User: The target is zinc finger BED domain-containing protein 4 from Clupeocephala.

Target sequence: MVRDALKVMKATLDKVKGMVEFFHKSTRATEKLKSTQRQMDMPELRLKQDCATRWNSTLYMLKRVLESKDAIISTLALINAHIDALDQEEWEALQETCTVLELFEQVTVEISSERYI

Starting binder: SSKKKAEKLLRRLMRKIEKLLKKFLKIIRKNPKKRKIMRSKLVFIFEQLDEFLEFALDGDDDDEDIEEAADKIFNAVYKLIKIAASD

Here is the predicted structure of the unmutated complex.
Amino acid sequence: MVRDALKVMKATLDKVKGMVEFFHKSTRATEKLKSTQRQMDMPELRLKQDCATRWNSTLYMLKRVLESKDAIISTLALINAHIDALDQEEWEALQETCTVLELFEQVTVEISSERYI
Amino acid sequence: SSKKKAEKLLRRLMRKIEKLLKKFLKIIRKNPKKRKIMRSKLVFIFEQLDEFLEFALDGDDDDEDIEEAADKIFNAVYKLIKIAASD
């Protein structure tokens, strides 16, 4: 049961990584995402690739994806992209993972505050 | 389905970690004197978190390594809360 949950998490994160890579490799998809963000009155932000071996890089990728969720979903539908999409449950799990990683970031800030004041 | 059961379990685990971390933050904000004692224990947790995410995102995974890393994170956070709540 725990092993199955971790496999679902890995599969979901692999989907997110693939989706981010798809946008980064496609000028058409990237420009359409920016157009969709503009139409939805959202910030025109690029998706971030996970390039590090640190959990904070994963956090920032997930935050950007969640910020852009509606624009991503609309863009992928509009361009008929043939990539694995996240279902509703996967999106919810992604949000919960991001919330946990944000709390780890807050812990880091709180514990380290003496060093930077 | 089997996938849906696993997704429900994952969400339950994430909510449990979230609750533990929120409790820890409340305690450490009230007790800044305990921050130094906890720093080395947090280094261990962050190393396990990095390892867990590396296995989850980039590795040829051993499922047992991923599960072990997650268990270490759970146990370490729980112990931190006990220490932070003690006098």

All structures and effects on binding here are computed rather than measured.

What does K3A/R39V/F52Y do to the starting binder?

Reply: It is predicted to weaken binding greatly. The mutations remove K3's salt bridge to target E90, shorten the side chain lying against target I111, and add a hydroxyl where F52 meets target L6 and M9. Burying that polar group could be costly, but the variant cannot be placed reliably, so its new contacts are unknown.

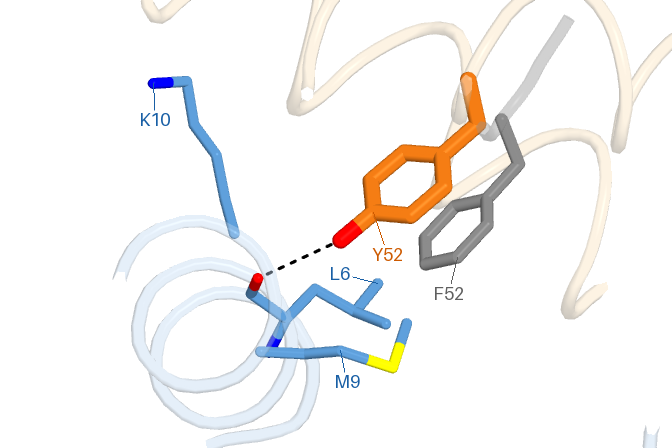
F52Y is shown with the old side chain in gray, the new one in orange, and target L6, M9 and K10 in blue. Here and below, any dashes link polar atoms that lie close in one sampled model; only those that persist from model to model count as bonds in the text.

User: What about A6F/E18M/A56Q/L57N?

Reply: Predicted binding is much weaker, so the starting binder remains the template. Originally, A6 touches target D4, E18 meets target T99 and L103, and L57 rests on target L13 and T58. Enlarging both alanines may crowd the interface, and N57 gives up a hydrophobic side chain, though the modelled complex is too uncertain to confirm either explanation.

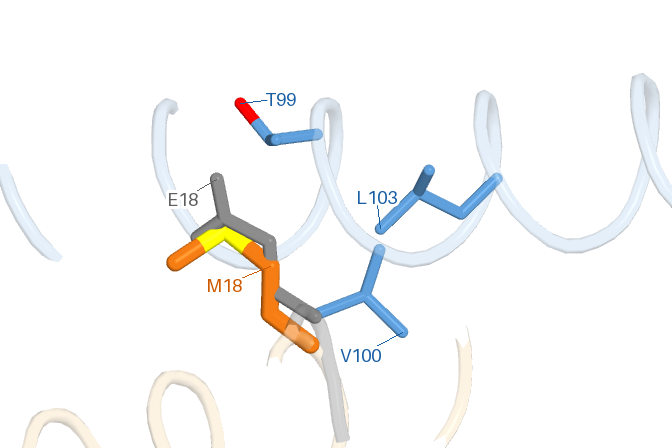
E18M is shown with target T99, V100 and L103.

User: How does E7Q/L9A/F52L/L53N fare?

Reply: It is predicted to leave binding about the same, and the template stays. Q7 removes a negative charge near target D87, E89 and E90, while N53 hydrogen-bonds to target T58 and the R54 backbone. However, A9 only grazes target M1 and A5, and L52 loses target L6 and M9. The polar gains may offset the lost packing.

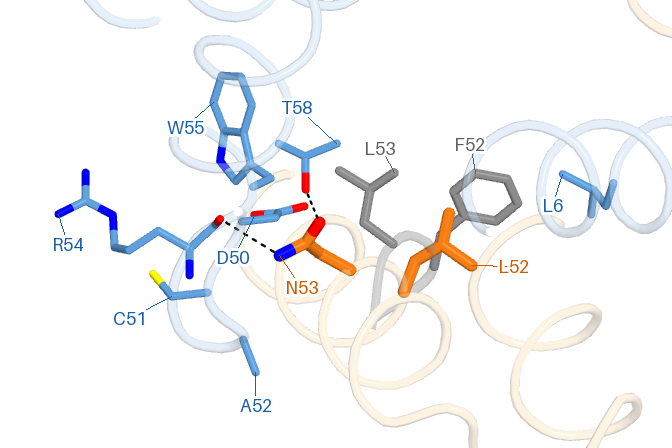
L53N and F52L appear with target L6, R54, W55 and T58.

User: And K22Y/L25A?

Reply: This pair is predicted to weaken binding sharply and is dropped. In the template, K22 lies against target L103, and L25 against target Q106 and V107. Alanine may leave a gap, or tyrosine may fit poorly, but there is no dependable structure to distinguish these possibilities.

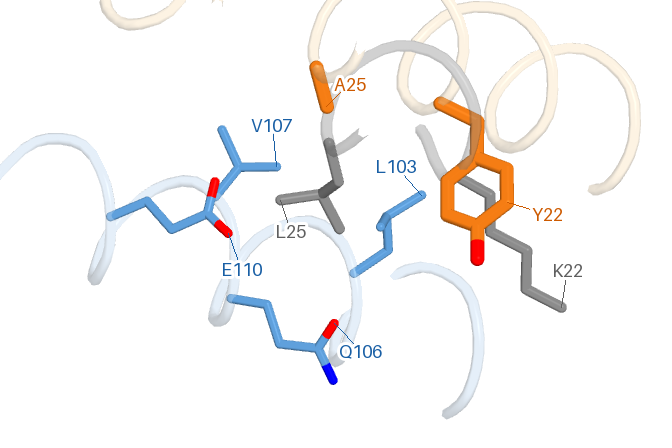
L25A and K22Y are shown with target L103, Q106, V107 and E110.

User: What happens with L21I/R39P/F46I/L57F?

Reply: A large loss of binding is predicted, leaving the template unchanged. The original residues all touch the target: L21 at L103 and F104, R39 at I111, F46 at W55, F104 and T108, and L57 at L13 and T58. Proline may disrupt the binder's second helix, although the variant's position is too uncertain to read new contacts.

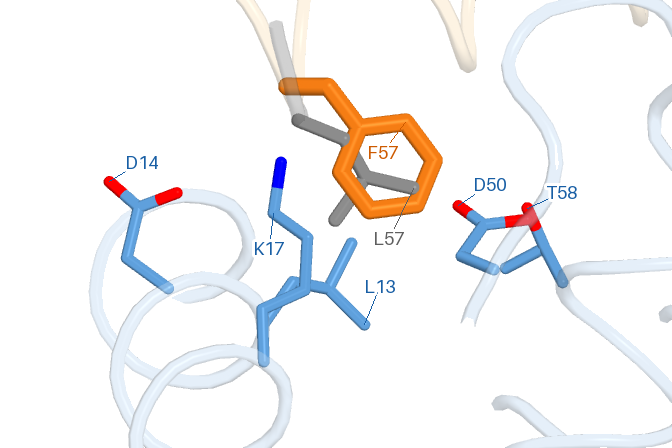
L57F appears with target L13, K17 and T58.

User: What does M14L/F24L do?

Reply: It is predicted to strengthen binding and becomes the template. Binder position 14 trades target M9 and V100 for E96, while L24 keeps the contact with target V107. These contacts do not readily explain the gain. Leucine may simply suit the binder's first helix.

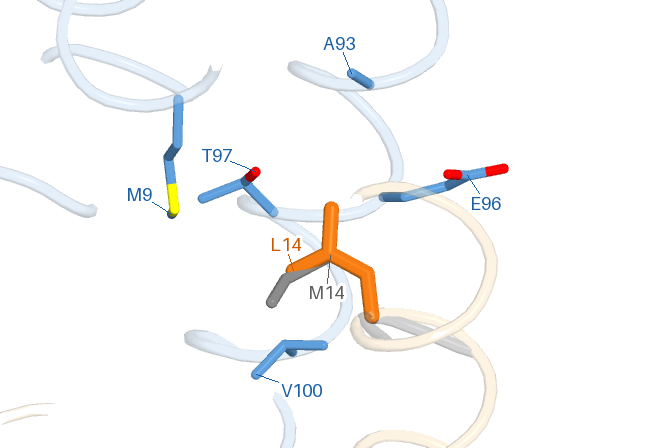
M14L is shown with target M9, E96 and V100.

User: How about L9K/L21F/M38Y/A56T on that template?

Reply: Binding is predicted to weaken greatly, so none of these is kept. K9 retains target M1 but loses V2 and A5. F21 adds target V100, T56 adds target M9, and Y38, like the methionine, only brushes target I111. A charge beside nonpolar residues, or crowding by the larger side chains, may outweigh the added contacts.

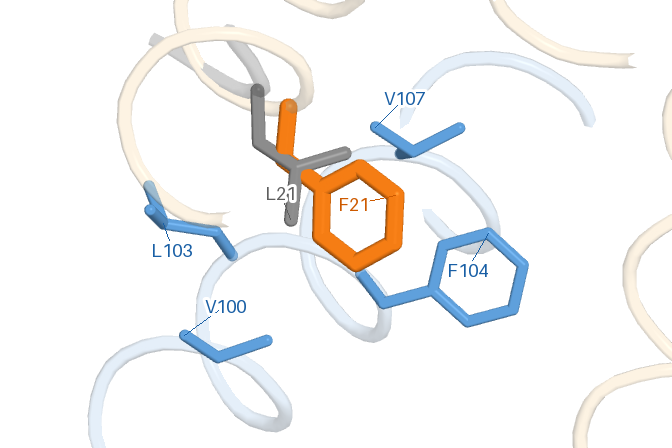
L21F appears with target V100, L103, F104 and V107.

User: And R11W/D50Y/V77L?

Reply: This variant is predicted to weaken binding severely and is set aside. W11 still touches target E96 but loses arginine's salt bridges to target E89, E92 and E96. Binder Y50 exchanges a hydrogen bond to the target's W55 backbone for one to T108, and L77 loses target F104. Leaving the acidic patch without its partner plausibly contributes.

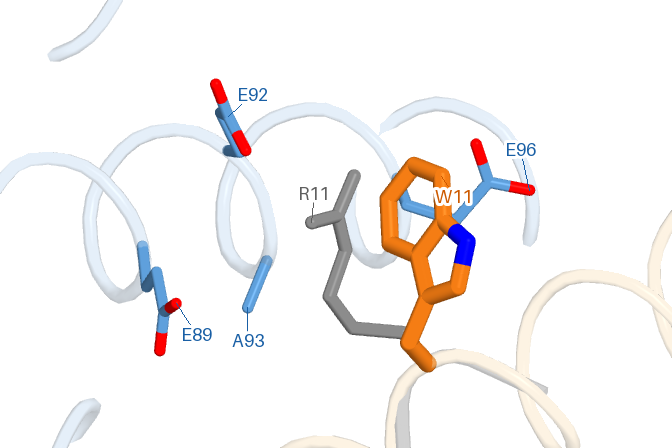
R11W is shown with target E89, E92, A93 and E96.

User: What comes of I28V/F46R/L49I/L53K?

Reply: Much weaker binding is predicted, and the template holds. V28 keeps the same partners, but R46 loses target W55 and F104, and I49 loses target W55 and L101. K53 gains hydrogen bonds and a salt bridge to target D50. These apparently cannot repay the lost packing and the cost of bringing charges onto a hydrophobic surface.

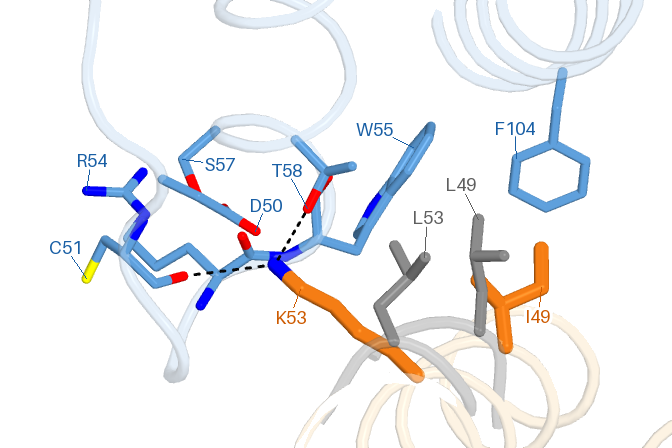
L53K and L49I appear with target D50, W55, T58 and F104.

User: What about E7R/R35K/F46L/L57F?

Reply: Together they are predicted to strengthen binding, making this the new template. R7 turns likely repulsion from target D87, E89 and E90 into salt bridges. K35 keeps the bridge to target E110 and adds contact with I111. F57 spreads across target L13, K17, T58 and M61, whereas the smaller L46 retains only target W55.

The charge reversal is an appealing explanation, but it is not isolated. L57F also appears in an earlier variant with a large predicted loss, so the accompanying mutations matter.

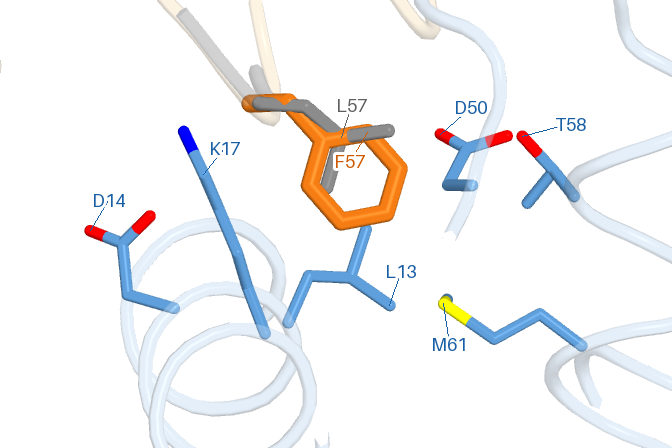
L57F is shown with target L13, K17, T58 and M61.

User: How does L9I/G59P/A70L compare?

Reply: Stronger binding is predicted, and all three join the template. L70 rests against target L6, which alanine hardly reaches. I9 keeps target M1 and A5 but loses V2. P59 gives up glycine's backbone hydrogen bond to target K10, while binder D61 gains one. Better filling beside target L6 and a stiffer binder loop may both help.

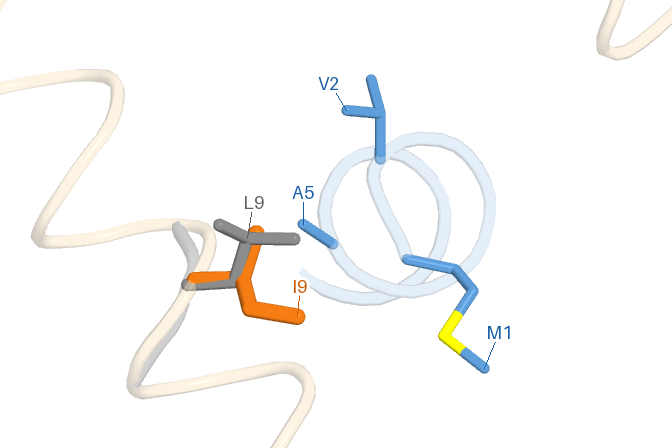
L9I appears with target M1, V2 and A5.

User: What does I45L/L53F/F57Y/E64K change?

Reply: Predicted binding is essentially unchanged, so the template stays. L45 keeps target F104, and F53 additionally reaches target M9, L13 and L101. Y57 hydrogen-bonds to target D50 and T58 but loses M61, while K64 forfeits the salt bridge to target R3. The gains and losses may cancel.

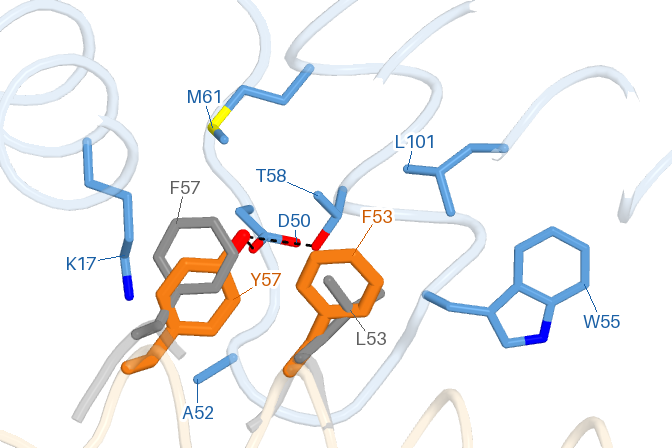
F57Y and L53F are shown with target K17, D50, W55, T58 and L101.

User: And I45V/L70I/L80V?

Reply: These are predicted to weaken binding and are not kept. V45 no longer reaches target F104, position 70 shifts from target L6 to V2, and V80 loses a marginal contact with target I111. Binder K35 also loses its bridge to target E110. Side-chain length and branching seem to matter even when the chemistry stays hydrophobic.

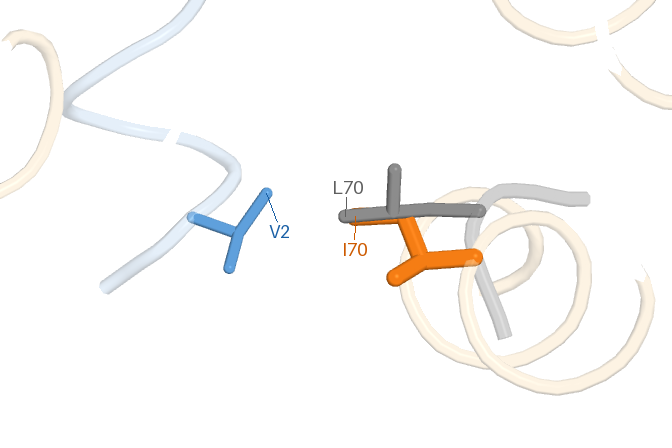
L70I is shown with target V2, with the old binder laid onto the new pose.

User: How does R7Y/E18K/D50E do?

Reply: Binding is predicted to weaken, and the template stands. Y7 hydrogen-bonds to target T12 and E90 but loses the salt bridges to D87, E89 and E90. K18 keeps target T99 and L103. Binder E50 bonds to the target's R54 and W55 backbone, yet stops packing against W55. The result is consistent with a preference for positive charge at binder position 7.

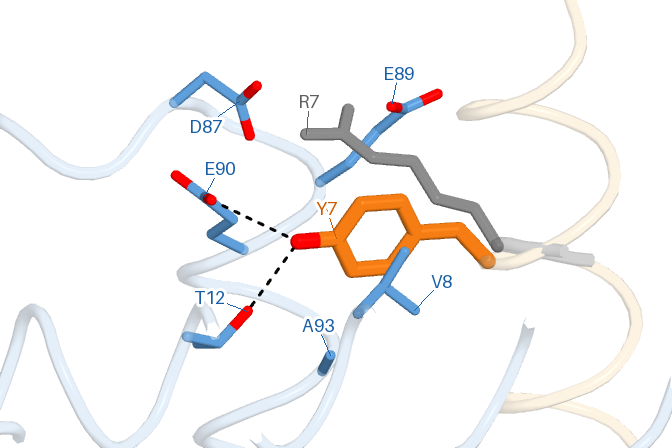
R7Y appears with target T12, D87, E89 and E90.

User: What about I17F/F52M?

Reply: The pair is predicted to weaken binding and is discarded. F17 touches target V100 and F104 just as isoleucine does, while M52 loses target L6 and M9. Binder D63 and I66 also lose contact with target K10. Removing the ring at 52 may contribute, but the earlier variant containing F52L has no net predicted loss, so bulk at 17 could matter too.

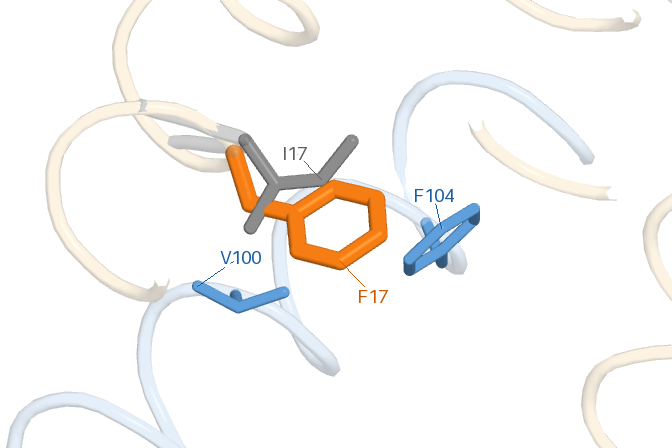
I17F is shown with target V100 and F104.

User: What happens with L46I/D58E/D63W/L80V?

Reply: Weaker binding is predicted, so the template is retained. W63 lies against target R3, L6 and K7 but sacrifices salt bridges to K7 and K10. E58 loses the backbone hydrogen bond to target K10, position 46 moves from target W55 to T108 and I111, and V80 falls short of I111. Lost pairing with the target's lysines is a plausible cause.

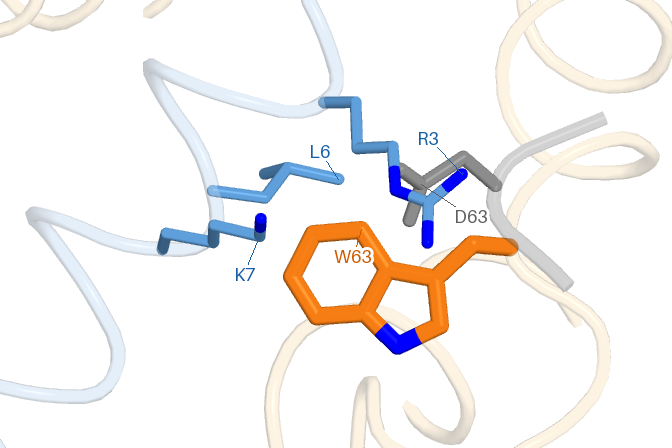
D63W appears with target R3, L6 and K7, with the old binder laid onto the new pose.

User: Which design is best overall?

Reply: The template carrying E7R/L9I/M14L/F24L/R35K/F46L/L57F/G59P/A70L, which is predicted to bind far more strongly than the starting binder.

Final sequence: SSKKKARKILRRLLRKIEKLLKKLLKIIRKNPKKKKIMRSKLVFILEQLDEFLEFAFDPDDDDEDIEEALDKIFNAVYKLIKIAASD

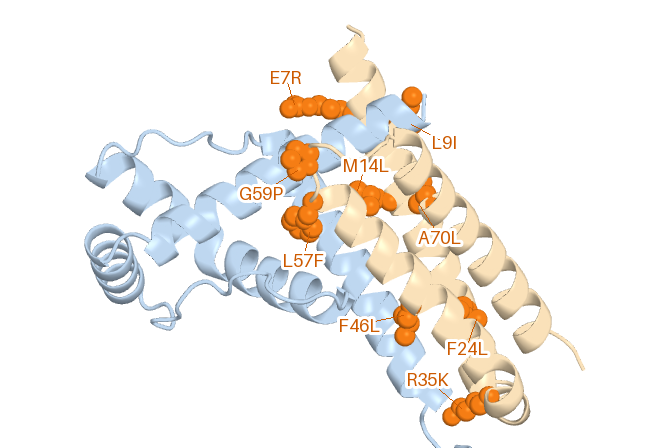
The final complex shows the target in pale blue and the binder in pale orange, with side chains that differ from the start as orange spheres.

User: What does this target want from a binder?

Reply: The predictions favor a hydrophobic face bordered by complementary charges, though every variant combines mutations, so individual preferences are inferences.

On the binder's first helix, aliphatic I9 and L10 meet the target around A5, while I17, L21, L24, L25 and I28 follow the target's helix from V100 to I111. On the second, I45, L46, L49 and L53 cover the patch around target W55 and F104. Aromatic F52 reaches target L6 and M9, and F57 reaches target L13 and M61. From the third helix, L70 adds packing against target L6. Binder position 53 appears adaptable, taking asparagine or phenylalanine in variants with unchanged predicted binding.

Around this face, the predictions favor arginines at binder positions 7 and 11 for the target's acidic stretch from D87 to E96, and basic residues at 29 and 35 for target E110. Acidic residues at binder positions 63, 64 and 67 complement target R3, K7 and K10.

They disfavor variants that trade these salt bridges for aromatic contacts, put charges at binder positions 9 or 46, shorten the hydrophobic side chains at 25 or 45, or place proline at 39 within the second helix.